Designing a nanobody against a YecA family protein

The target is a YecA family protein from Pseudomonadota.

Target sequence: MNKGVLAQATVRASEALDAVYRAFEMPAPSRIEGCPCCIDTRGTDVLLATPLREISGMALWRYVSGAFLTVGDEQDFRYLLPRILDVSVSDPANANNPEIVLGKLSLAGWDSWPPHEKAVIEMFVGAWFELALASDLAEADEGWIGWDAESVLCGAARAGVQLDRWLLRLAAPDAAPVLANIRDRFPRKPSGFWEDVPCAFHAVRVFLDQGRA

Starting nanobody, numbered sequentially rather than by an antibody scheme: QVQLVESGGGSVQAGGSLRLSCAASGQTFGIRTMGWFRQAPGKEREGVAALNPSSGSTYYADSVKGRFTVSLDNAKNTVYLQMNSLKPEDTALYYCAARGWSLTLTSREERFSYWGQGTQVTVSA

All structures and binding effects here are computed predictions, and experiments might show something different.

What happens if the starting binder takes R32D+T104V, in its CDR1 and CDR3 loops? Predicted affinity falls sharply, and no reliable complex emerges. Binder R32 had formed a salt bridge with target D148 and a hydrogen bond to the backbone of target W147, while T104 rested against target T10 and S90. An aspartate would plausibly repel D148, though the valine may share the blame.

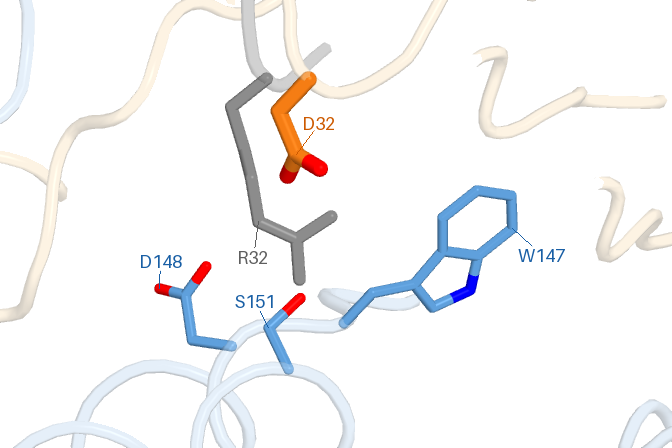
R32D beside target W147, D148 and S151, with the old side chain gray, the new one orange and target residues blue. Only one of the repeated predictions is pictured each time, with dashes for its possible hydrogen bonds; the text goes by what most predictions agree on, which may be fewer bonds.

How does A50F+N52I+W101H fare, changing CDR2 and CDR3 together? It is far inferior to the start by the score, and its placement is uncertain. Binder A50 and N52 had touched target W144 and W147 respectively, and W101 lay against target N97 and P98. Phenylalanine may crowd a space that fits alanine, while histidine offers less surface than tryptophan.

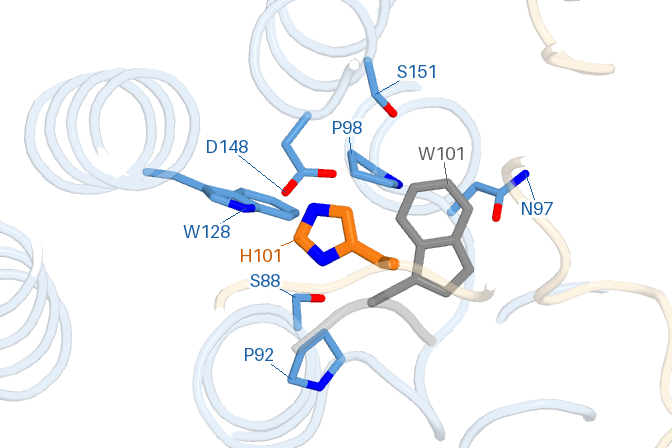
W101H among target P92, N97, P98 and W128.

What about Y59S+L103G+R111H, in the same loops? The predicted effect is strongly negative, leaving no dependable pose. Binder Y59 had covered target W144 and I145, L103 sat against target L131 and A132, and R111 paired with target E139 and E142. Each replacement is shorter, so the candidate probably gives up both nonpolar packing and charge pairing.

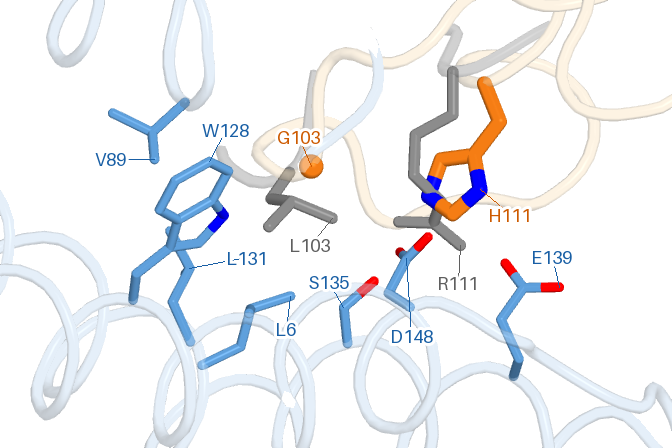
L103G and R111H with target V89, L131, E139 and D148.

Suppose one arginine leaves CDR1 and another enters CDR3: where does R32A+L103R land? Far below the start in predicted affinity, with no trustworthy structure. Alanine cannot keep the salt bridge to target D148. Binder position 103 also borders that acid, but a charge there would probably sit poorly against the target's nonpolar L131 and A132.

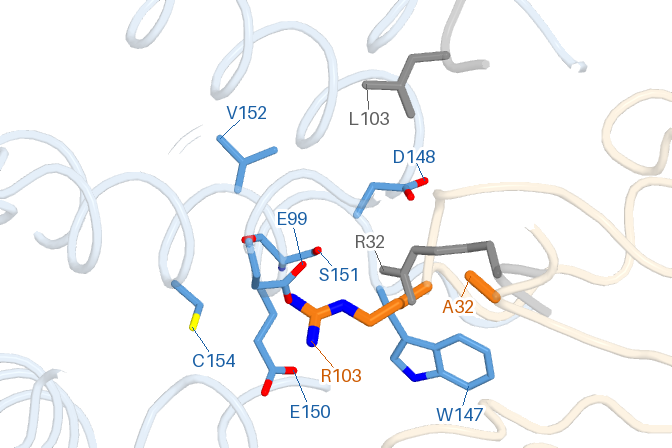
L103R and R32A laid onto the earlier design's pose, near target E99, W147, D148 and E150.

What does Y59F+R99K+L103F do to the starting design? Predicted affinity rises, making this the best design so far. In CDR3, binder F103 keeps leucine's packing partners and adds target V89 and S135, although the backbone hydrogen bond to V89 goes. F59 still covers target W144 and I145 but lacks the hydroxyl that bonded to target G143, and K99 pairs with target E139 but not D148. Broader packing may outweigh the lost polar contacts, but no swap is tested alone. All three carry forward.

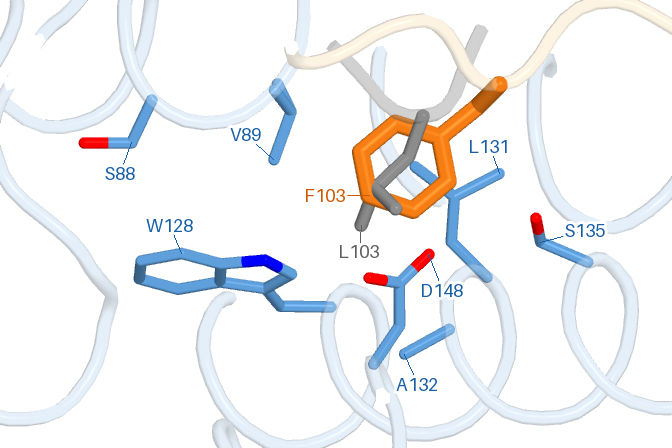
L103F among target V89, W128, L131, A132 and S135.

From that new base, what follows from T33V+S57W+F59L in CDR1 and CDR2? A large fall in predicted affinity, with no clear binding arrangement. Binder T33 and S57 had both touched target W147, and F59 lay on target W144 and I145. A bulky tryptophan may not fit where serine did, and leucine lacks phenylalanine's flat face.

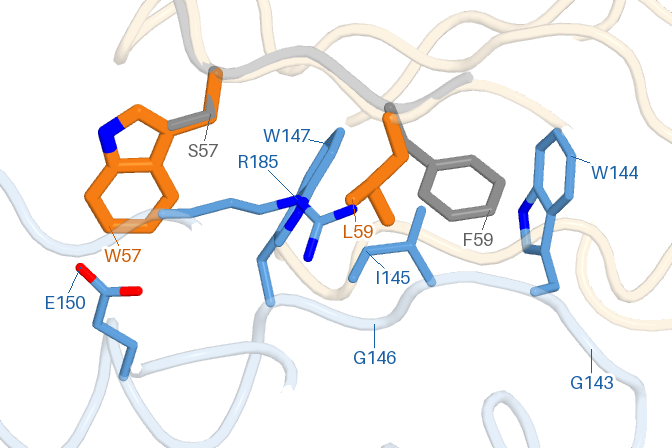
F59L and S57W laid onto the earlier design's pose, beside target W144, I145, W147 and R185.

Which way does R32E+F59W move things? The predicted effect is heavily negative. Binder R32's salt bridge gives way to a glutamate close to target D148, putting like charges together. W59 keeps contact with target W144 but loses I145. Repulsion is a likely contributor and would fit the earlier aspartate at 32, although neither acid is tried by itself.

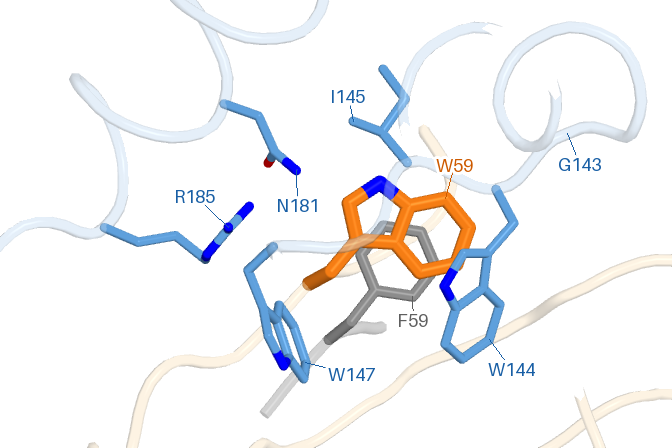
F59W beside target G143, W144, I145 and W147.

And if the swaps are F59L+L105F+R111Y, the latter two in CDR3? This candidate is far inferior by the score and cannot be placed with confidence. Binder L105 had only grazed target L6, whereas R111 made a salt bridge with target E139 that tyrosine cannot reproduce. Losing that charge, or the ring at 59, could account for the result.

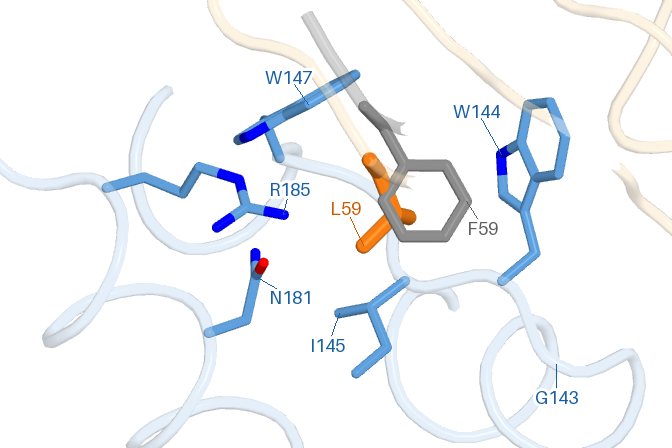
F59L with target W144, I145 and W147.

What comes of F29L+R32Q+N52R, spread over CDR1 and CDR2? The predicted effect is positive, and these swaps join the best design so far. Binder R52 keeps asparagine's contact with target W147 while adding salt bridges to target E99 and E150 and a hydrogen bond to S151. Q32 trades the salt bridge with target D148 for a hydrogen bond, so a positive charge there appears dispensable. L29 gives up most of phenylalanine's packing, just brushing target A95. Arginine seems well matched to its acidic neighbors, but its share of the gain is unknown.

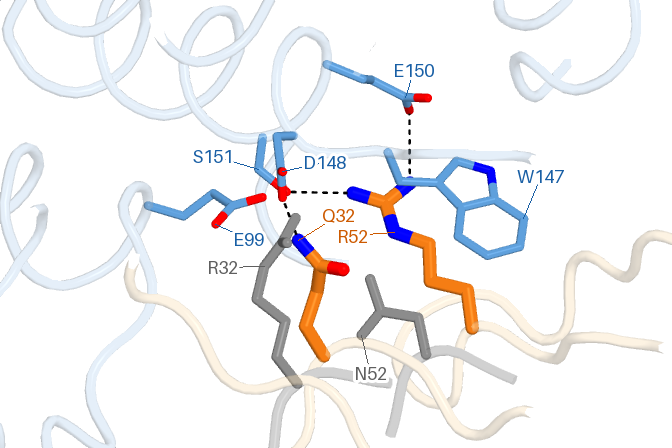
N52R and R32Q with target E99, W147, D148, E150 and S151.

How does G30A+R108K+Y114H, in CDR1 and CDR3, compare? Predicted affinity is about level, and the swaps are not kept. Binder A30 settles against target A95, which glycine had hardly reached. K108 stays on target W144 but loses the salt bridge to E142, and H114 drops a faint contact with target P92 and A93. Small gains and losses may cancel.

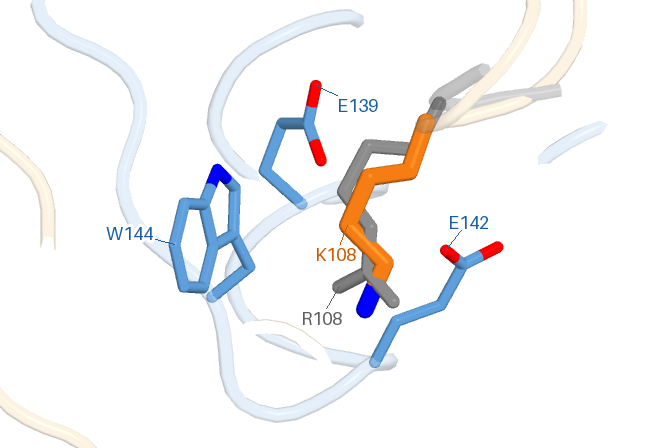
R108K near target E139, E142 and W144.

What should we expect of R52L+F59Y+S102Y? Predicted affinity falls steeply, and the pose becomes uncertain. Leucine cannot keep binder R52's bridges to target E99 and E150. In CDR3, S102 had nestled against target S90 and D91, bonding to the latter's backbone, and tyrosine may be too large for that spot. Y59 simply restores the starting residue.

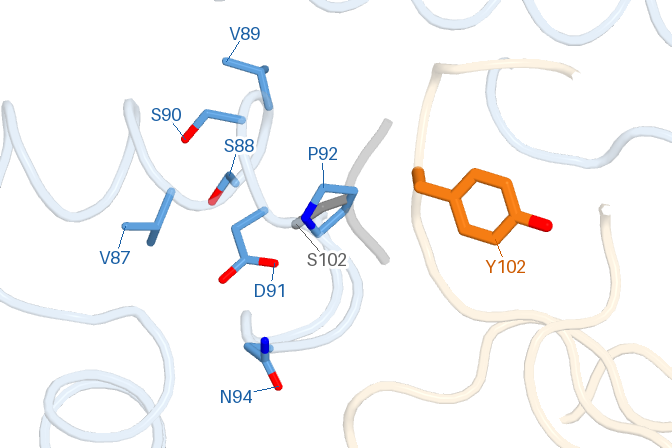
S102Y beside target V89, S90, D91 and P92.

What if R52N+K99R+F103L returns three positions to their starting residues? The predicted effect is roughly neutral, so the best design so far stands. Binder N52 loses the salt bridges but still touches target W147, and R99 pairs with target D148 as lysine did. L103 packs less widely but regains the backbone hydrogen bond to target V89. This tempers the earlier explanations: as a set, R52, K99 and F103 are not needed to reach this level, however persuasive their contacts look.

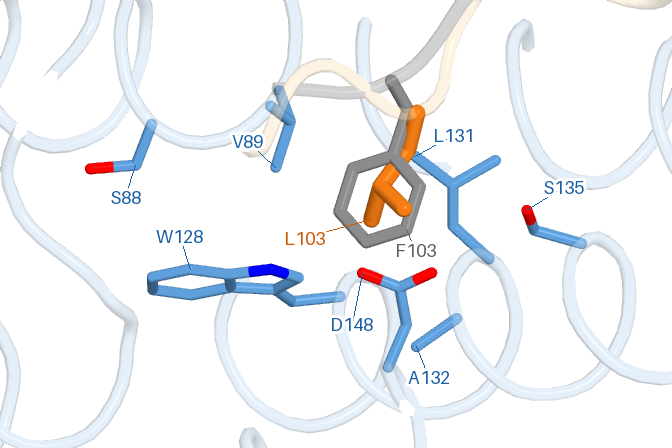
F103L among target V89, W128, L131, A132 and S135.

Where does Q27Y+L105A+R111Y stand? It is far inferior by the score, with no settled complex to inspect. In CDR1, binder Q27 had leaned on target W61, while in CDR3, L105 had come to rest on target L6 and T10 and R111 paired with target E139. R111Y also appeared in an earlier steep fall, which suggests that the arginine matters without proving it.

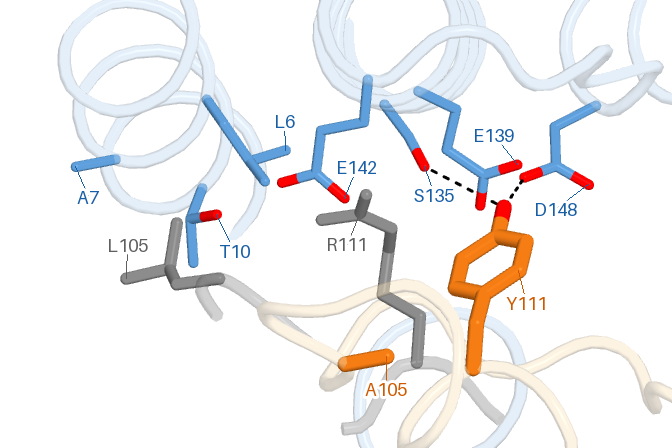
R111Y and L105A with target L6, T10, E139 and E142.

How about R52L+P53T+F59Y, all within CDR2? The predicted effect is strongly negative, and no reliable pose is found. Binder P53 had no lasting contact with the target, though proline may help shape the loop. The recurring R52L+F59Y pair is also suspect. Since asparagine is tolerated at 52, the trouble may be a greasy leucine among the target's acids more than the missing charge.

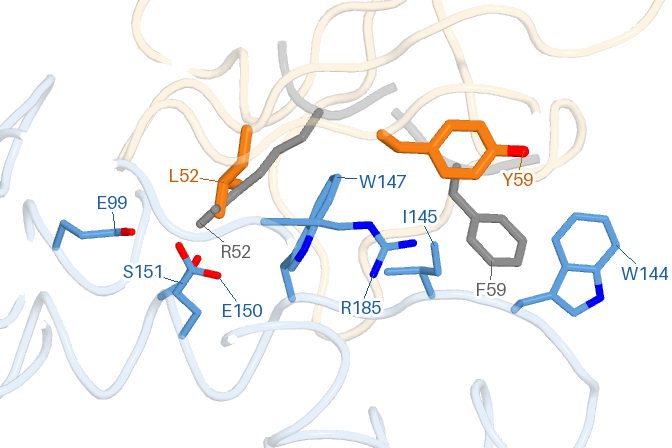
F59Y and R52L near target E99, W144, I145, W147 and E150.

What happens when neighbors in CDR3 change, as in R108P+E109H? The candidate is superior by the score and becomes the best design so far. Binder P108 gives up arginine's salt bridge to target E142 and lies against target A138, E139 and E142. H109 takes over the contact with target W144, whereas glutamate had no steady partner. Nearby, binder K99 regains target E139, and R111 shifts from E139 to target S135 and D148. Stiffening the loop or removing an acid near an acidic surface could each help.

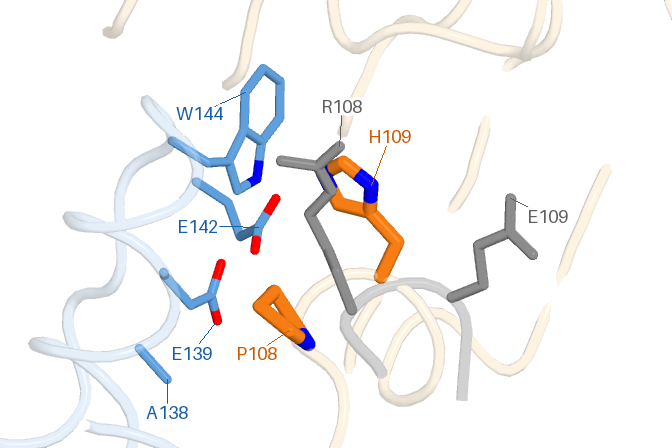
R108P and E109H with target A138, E139, E142 and W144.

What does L29F+S57R+S102A bring, with a swap in each loop? Predicted affinity falls a long way, and the swaps are dropped. Binder F29 adds contact with target A95, and A102 keeps serine's packing on target S90, D91 and P92. R57 reaches target R185 and pairs with E150, but binder R52 loses that same acid, and binder T33 and A50 come off target W147. Disturbance around W147 may be costly, though the contacts do not clearly explain so large a fall.

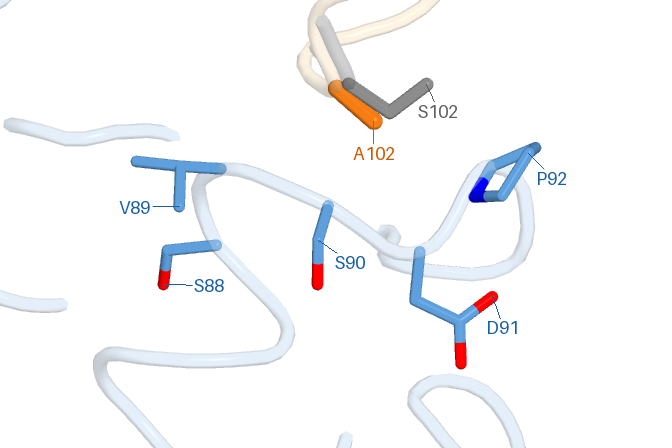
S102A beside target S90, D91 and P92.

The best design overall, far superior to the start by the score, therefore carries F29L+R32Q+N52R+Y59F+R99K+L103F+R108P+E109H, and its interface is predicted with confidence.

Final sequence: QVQLVESGGGSVQAGGSLRLSCAASGQTLGIQTMGWFRQAPGKEREGVAALRPSSGSTFYADSVKGRFTVSLDNAKNTVYLQMNSLKPEDTALYYCAAKGWSFTLTSPHERFSYWGQGTQVTVSA

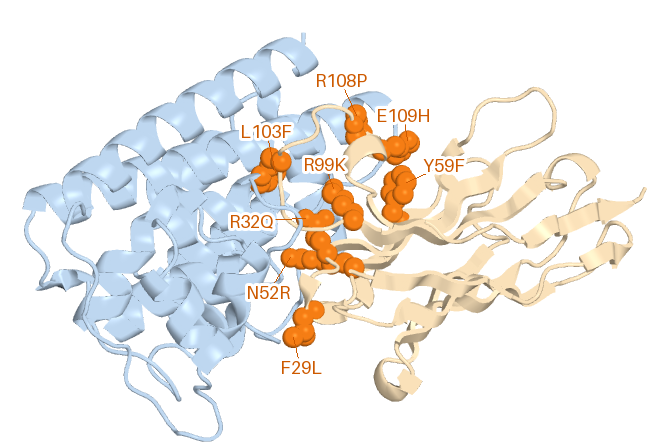
The whole final complex, with the target pale blue, the binder pale orange and side chains that differ from the start as orange spheres.

So what does this target want from a binder? The predictions favor close packing around target W144, I145 and W147, supplied by small binder residues at 33, 50 and 57 and by the rings of framework F37, F59 and H109. They favor leucine or phenylalanine at binder 103, against target L131 and A132, with W101 and a small S102 alongside. The target's acids E99, E139, D148 and E150 are met by polar or positive binder side chains: glutamine or arginine at 32, arginine or asparagine at 52, lysine or arginine at 99, and arginine at 111. Proline at 108 is favored together with H109.

The predictions disfavor candidates with an acid at binder 32, leucine at 52 or 59, bulk at 50, 57 or 102, glycine or arginine at 103, or a replacement for R111. Because every swap comes with others, each of these preferences remains an inference.